# Designing a minibinder against an ester cyclase

The target is an ester cyclase from *Nocardia colli*.

Target sequence: MKIMSSAHGDAESASREERNKQIVVDAYERMNNRDLTVFDEHPGLLALAEYMPIAWEAIPDFSSTIEQIIAENDLVAIQCIVHGTHSGSGFLGQPTGESLRFPGAWIDRVEDGKIVQHSGATHWITVLYQIGVLPISEEHNPAL

Starting binder: SNEAIKKIFIQMVKEIVSEYAKDPKEAELILNKLLKLAKKQYSDSPEGEKMIKELEKAFKELMS

Structure prediction before any mutation:
């Protein structure tokens, strides 16, 4: 059995993957807490600095919970559920007061303790059903 | 920013086109409703009106 260096490499990779998962978990918790410095510390999240305030305006209590998280090498994949209330005016229109629960998924690349790439999506069509934009309403009815 | 708002709407349009691929008449009605919502919220400035026109163009391209 002369593959101790291979087994050692696997243990180091698993340890790095666990640290990378924790970095991602911590970053997402900071976004939930409106710690905007997270966007400066993680270059891969810079685009979210433009998007998250738009979401927060419509959904002031926007909060994501990681449901599943996996890591391989420098990649961390997340499946999460977003919770909130449509209590703000904004891109979803006038507030409806509806409770929101919708999924999101994305992949982050972590290098040297920082998220350097971020890609993915949330399922906004679910929100459209929850606030009554979908299905098509009677407001399209020409008899009215 | 209006660019970020536009990207969120484009994401929703792509989701609708994908979900209703076999029902393009329903997809068109839904997209028209989204455009009406966007106009109500954002057409009060020149920048918002520009965004709305860009959304209309993207709508047509994604439906074609």

Nothing here was measured: all structures and effects on binding are predictions.

## The two binder helices and the target loops

Binder Lys33 rests on target Val133 and hydrogen-bonds to its backbone, while binder Leu37 touches target Leu92. What follows from the mutations Lys33Ile and Leu37Ala?

The mutant scores below the starting design, which remains the running best. It cannot be placed reliably on the target, so its contacts are unknown. Losing lysine's hydrogen bond or leucine's nonpolar bulk could be responsible.

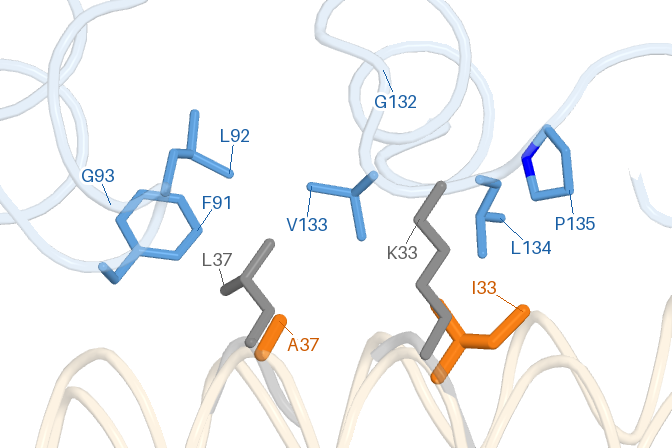
Lys33Ile and Leu37Ala near target Leu92 and Val133, with old side chains in gray, new ones in orange and target residues in blue. These views use one predicted model apiece and draw its polar contacts as dashes; the description keeps to bonds found in a majority of the models.

How do Lys7Arg, Tyr20Asp and Leu34Val fare, when binder Lys7 has no stable partner, Tyr20 hydrogen-bonds to target Tyr129, and Leu34 grazes target Leu128?

Predicted binding is about the same, and the starting design stays. Arg7 forms a salt bridge with target Glu50, Asp20 loses contact, and Val34 stays peripheral. Binder Glu15 also loses its hydrogen bond to the target's Ile125 backbone. Gains and losses may cancel.

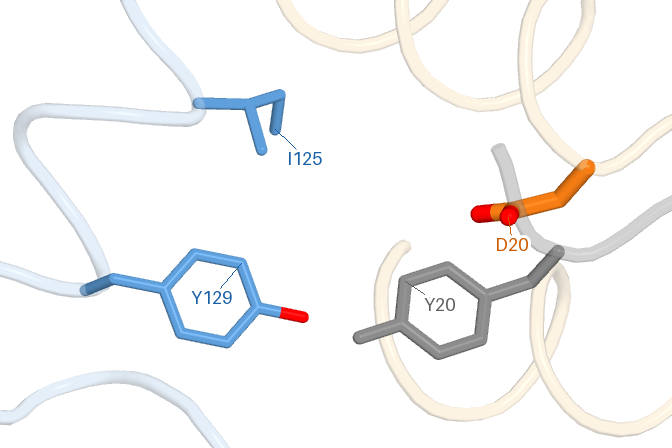
Tyr20Asp beside target Ile125 and Tyr129.

Binder Ala4 touches target Glu50. Binder Glu15 lies against target His123, Trp124 and Ile125, hydrogen-bonding to the backbone of the latter two. What do Ala4Pro and Glu15Lys do?

They are predicted to weaken binding greatly, and no dependable pose emerges. Either could be at fault: proline can distort a helix, and lysine's side chain cannot accept hydrogen bonds from backbone NH groups as glutamate's can.

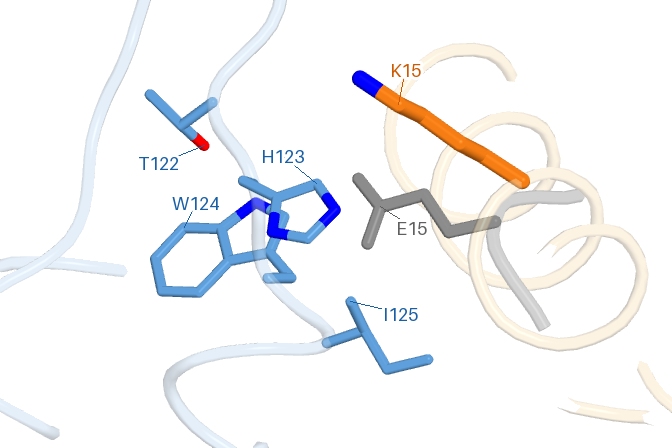
Glu15Lys, overlaid on the earlier design's pose, near target His123, Trp124 and Ile125.

What about Ala4Val with Gln41Val? Binder Ala4 sits against target Glu50, while binder Gln41 touches target Gly93 and hydrogen-bonds to the target's Gly90 backbone.

The modelled interaction gets stronger, and this mutant becomes the running best. Val4 reaches target Glu50, Tyr51 and Ile54, and Val41 meets target Phe91. Nearby contacts shift: binder Ile5 gains target Phe91, while binder Phe9 loses it and binder Tyr42 loses its hydrogen bond there. Added nonpolar packing probably outweighs the losses, though neither valine can be credited alone.

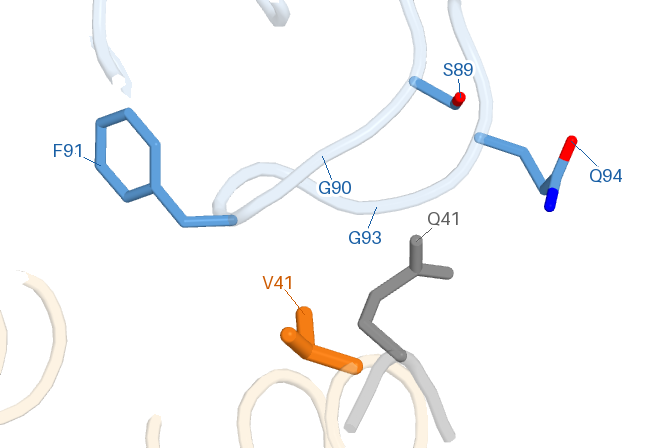
Gln41Val beside target Gly90, Phe91 and Gly93.

## Binder helix 1 and the target surface around Trp124

Binder Glu15 now touches target His123 and Ile125 and bonds to the latter's backbone. Binder Ile16 also touches target Ile125, and binder Glu19 hydrogen-bonds to target His140. What comes of Glu15Tyr, Ile16Val and Glu19Phe?

The mutant scores about level with the running best and is not kept. Tyr15 retains the packing and hydrogen-bonds to target His123, Val16 still meets target Ile125, and Phe19 finds no lasting partner. The new polar contact may help offset those lost.

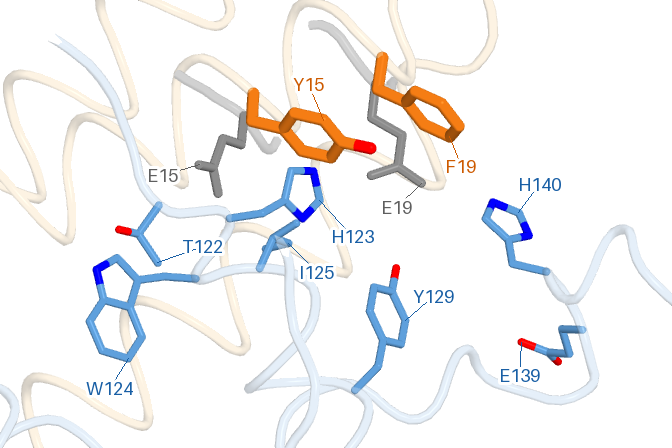
Glu15Tyr and Glu19Phe near target His123, Ile125 and His140.

Binder Ile8 nestles among target Tyr51, Phe91 and Trp124, binder Met12 lies on target Trp124 and Leu128, and binder Glu15 bonds to the target's Ile125 backbone. How does a mutant with Ile8Leu, Met12Phe and Glu15Arg compare?

It scores far below the running best, with no trustworthy placement. Leucine's different branching or phenylalanine's rigid ring may fit poorly, and arginine replaces a hydrogen-bond acceptor with a positively charged donor. These effects cannot be separated.

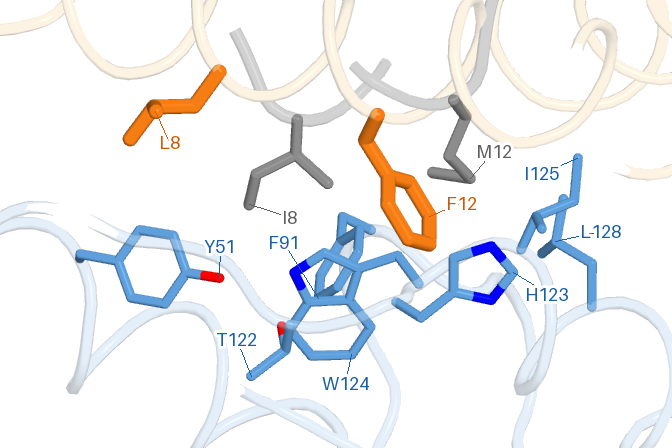
Met12Phe and Ile8Leu, overlaid on the earlier design's pose, near target Tyr51, Phe91, Trp124 and Leu128.

Ile8Val and Glu19Asp each remove one carbon. What happens, given that binder Ile8 touches target Tyr51, Phe91 and Trp124, and binder Glu19 bonds to target His140?

The modelled interaction gets weaker. Val8 keeps target Tyr51 and Phe91 but misses Trp124. Asp19 loses the hydrogen bond and only brushes target His123 and Ile125. Reach seems to matter at one or both positions.

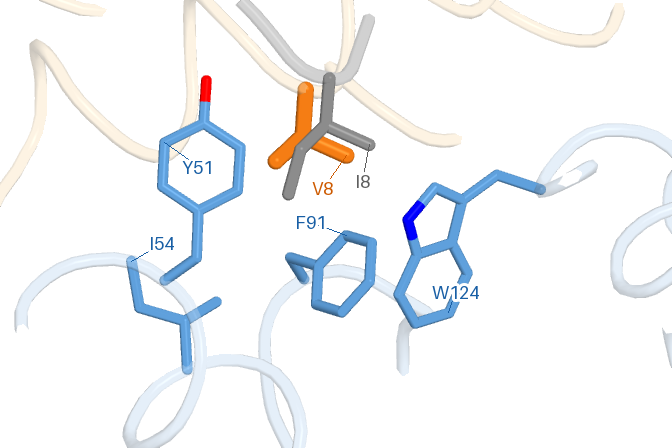
Ile8Val among target Tyr51, Ile54, Phe91 and Trp124.

## Binder helix 2 and the target loops at Leu92 and Val133

Binder Tyr20 hydrogen-bonds to target Tyr129, and binder Lys33 now lies along target Leu134 and Pro135. What is the effect of Tyr20Glu with Lys33Ile?

The pair is predicted to weaken binding sharply, and the binder's position becomes uncertain. An acidic residue at position 20 was tolerated earlier, whereas both mutants containing Ile33 lost ground. Suspicion therefore falls on Lys33Ile, though neither mutant isolates it.

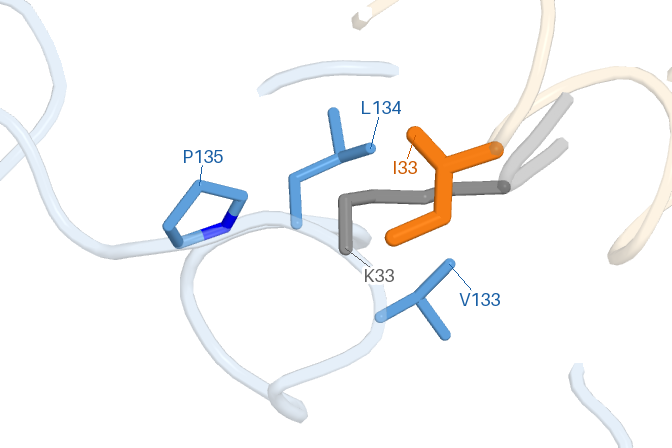
Lys33Ile, overlaid on the earlier design's pose, beside target Val133, Leu134 and Pro135.

Binder Leu37 sits against target Leu92 and Val133. What does Leu37Phe do by itself?

It is predicted to strengthen binding and joins the running best. Phe37 keeps both partners and adds target Leu128, while binder Ile30 picks up target Pro135. The larger ring probably fills this hydrophobic patch more completely.

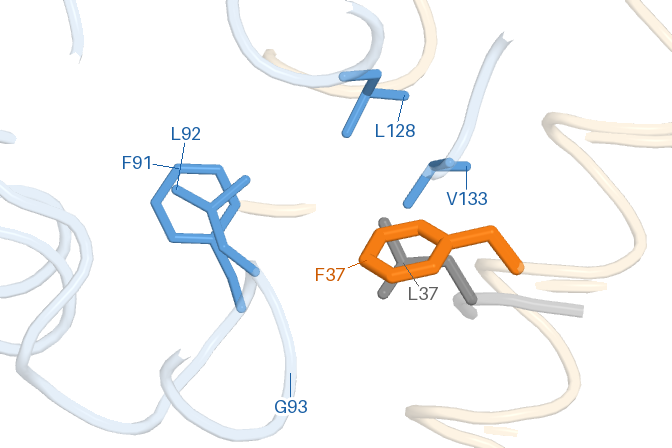
Leu37Phe among target Leu92, Leu128 and Val133.

In this running best, binder Val41 touches target Gly93, and binder Glu15 still contacts target His123 and bonds to the Ile125 backbone. Where do Glu15Arg and Val41Tyr lead?

The modelled interaction gets much weaker, and no pose is convincing. Tyrosine may crowd the target loop, but every mutant with a positive charge at binder position 15 has fallen steeply, which points toward the arginine.

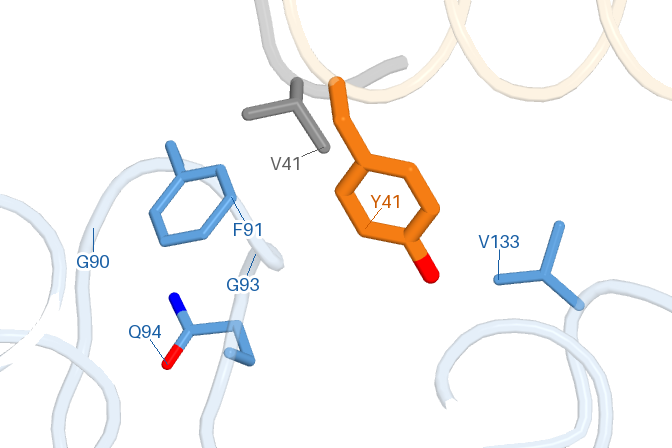
Val41Tyr near target Gly90, Phe91 and Gly93.

## Along the binder's contact face

Binder Val4 contacts target Glu50, Tyr51 and Ile54. Does Val4Ile change anything?

Predicted binding is essentially unchanged, so Val4 stays. Ile4 has the same partners, suggesting that its extra carbon finds little more to cover.

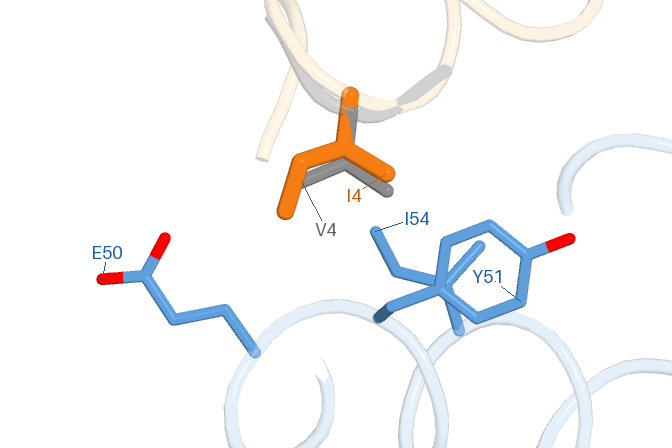
Val4Ile against target Glu50, Tyr51 and Ile54.

Binder Met12 spans target Trp124, Ile125 and Leu128. How does Met12Thr fare?

This mutant scores below the running best. Thr12 touches only target Ile125, and binder Ile16 loses its contact with that residue. Short, polar threonine apparently cannot replace methionine's long, flexible reach across a nonpolar surface.

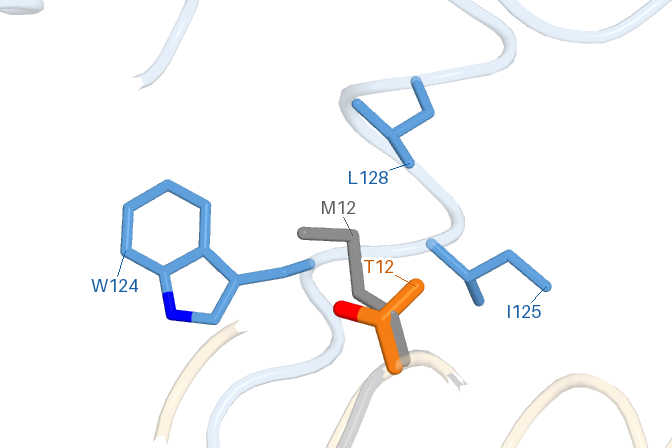
Met12Thr beside target Trp124, Ile125 and Leu128.

What happens with Val41Asn, at the binder position that leans on target Gly93?

The modelled interaction holds about steady, and Val41 is retained. Asn41 only skims target Gly93, so that contact probably contributes little.

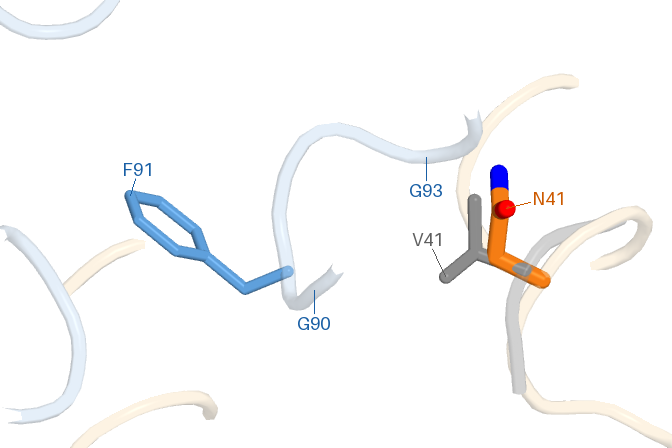
Val41Asn near target Gly90, Phe91 and Gly93.

Binder Glu15 bonds to the target's Ile125 backbone, and binder Phe37 covers target Leu92, Leu128 and Val133. What results from Glu15Asp and Phe37Gln?

Together they score far below the running best. Asp15 loses the hydrogen bond and hardly reaches target Ile125, while Gln37 merely grazes target Gly93 and Val133. Binder Ile8 also loses target Trp124. A shorter acid and a polar replacement for the ring probably loosen both helices.

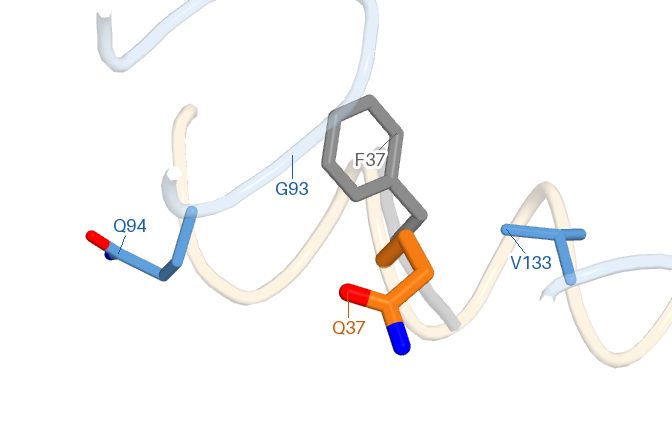
Phe37Gln near target Gly93 and Val133, with the old binder overlaid on the new pose.

With binder Glu15 and Phe37 making those same contacts, and binder Tyr20 bonded to target Tyr129, what do Glu15Trp, Tyr20Ala and Phe37Tyr bring?

They are predicted to weaken binding. Trp15 touches target His123 and Ile125 and hydrogen-bonds to the histidine. Tyr37 keeps the ring's partners and bonds to the target's Leu92 backbone, while Ala20 has no stable contact. The contacts do not clearly explain the decline, since similar changes at binder positions 15 and 20 were tolerated separately.

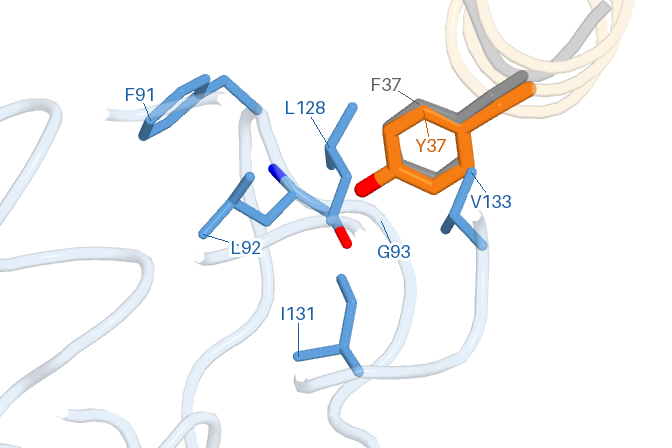
Phe37Tyr among target Leu92, Leu128 and Val133.

## Around target Glu50, Phe91 and His123

Binder Val4 touches target Glu50, Tyr51 and Ile54, binder Phe9 just brushes target Phe91, and binder Lys33 lies on target Leu134 and Pro135. How do Val4Thr, Phe9Tyr and Lys33Arg compare?

The mutant scores above the running best and replaces it. Thr4 hydrogen-bonds to target Glu50 while keeping its other partners. Tyr9 rests on target Phe91 and bonds to its backbone, and Arg33 keeps lysine's contacts. Binder Met12 gains target Phe91, although binder Phe37 loses target Leu128. The new hydroxyls plausibly help by adding hydrogen bonds with little change in shape, but no mutation is isolated.

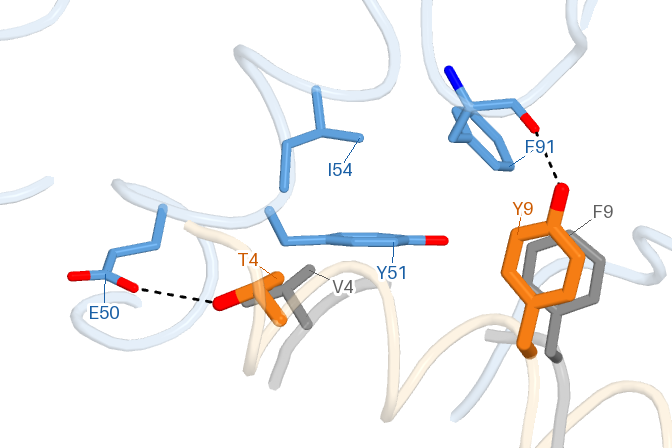
Val4Thr and Phe9Tyr beside target Glu50, Tyr51, Ile54 and Phe91.

Binder Glu15 now touches target His123 and Ile125 without a hydrogen bond, and binder Ile30 touches target Leu134. What follows from Glu15Gln and Ile30Asn?

The modelled interaction gets stronger, and both mutations are kept. Gln15 hydrogen-bonds to the backbone of target Thr122, Trp124 and Ile125, Asn30 still meets target Leu134, and binder Glu19 bonds to target His140. Glutamine has glutamate's length but can donate as well as accept hydrogen bonds, which may suit this stretch of backbone. Asn30 could also contribute.

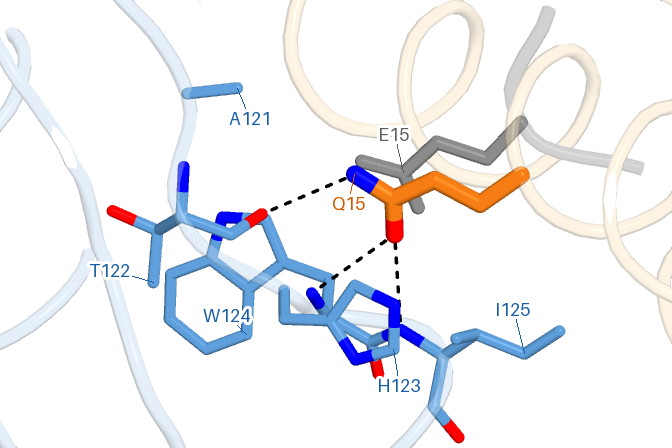
Glu15Gln beside target Thr122, His123, Trp124 and Ile125.

## The whole interface

That mutant is the best overall and scores far above the start, with a confidently predicted interface. It carries Ala4Thr, Phe9Tyr, Glu15Gln, Ile30Asn, Lys33Arg, Leu37Phe and Gln41Val.

Final binder: SNETIKKIYIQMVKQIVSEYAKDPKEAELNLNRLLKFAKKVYSDSPEGEKMIKELEKAFKELMS

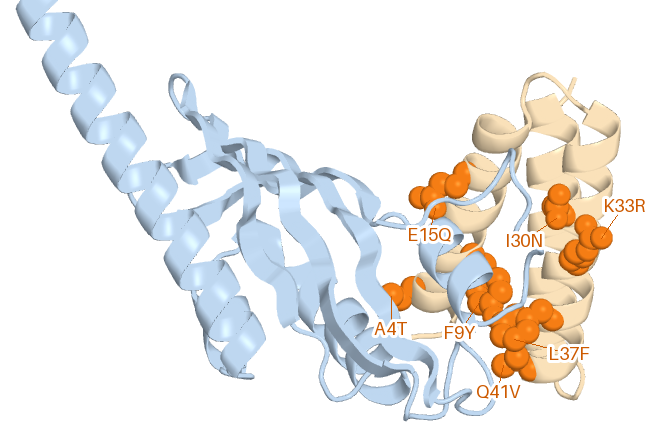
The final complex, with the target in pale blue, the binder in pale orange and side chains that differ from the start as orange spheres.

The predictions favor a hydrophobic core in which binder Ile8 and Met12 cover target Phe91, Trp124 and Leu128, and binder Phe37 lies against target Leu92 and Val133. Single mutations give the clearest evidence, preferring methionine to threonine at position 12 and phenylalanine to leucine at 37.

Around that core, they favor binder side chains that both pack and hydrogen-bond: Thr4 at target Glu50, Tyr9 at the target's Phe91 backbone, and Gln15 at the target backbone from Thr122 to Ile125. A long lysine or arginine appears to suit binder position 33, along target Leu134 and Pro135. These preferences come from combined mutations and are less certain. There is some freedom too, since binder position 4 accepts valine or isoleucine about equally, and 41 accepts valine or asparagine.

The predictions argue against shortening binder residues 8 or 12, or putting a small or polar, nonaromatic residue at 37. Lysine, arginine or aspartate at 15, isoleucine at 33 and proline at 4 also appear only in lower-scoring mutants, though always alongside other mutations.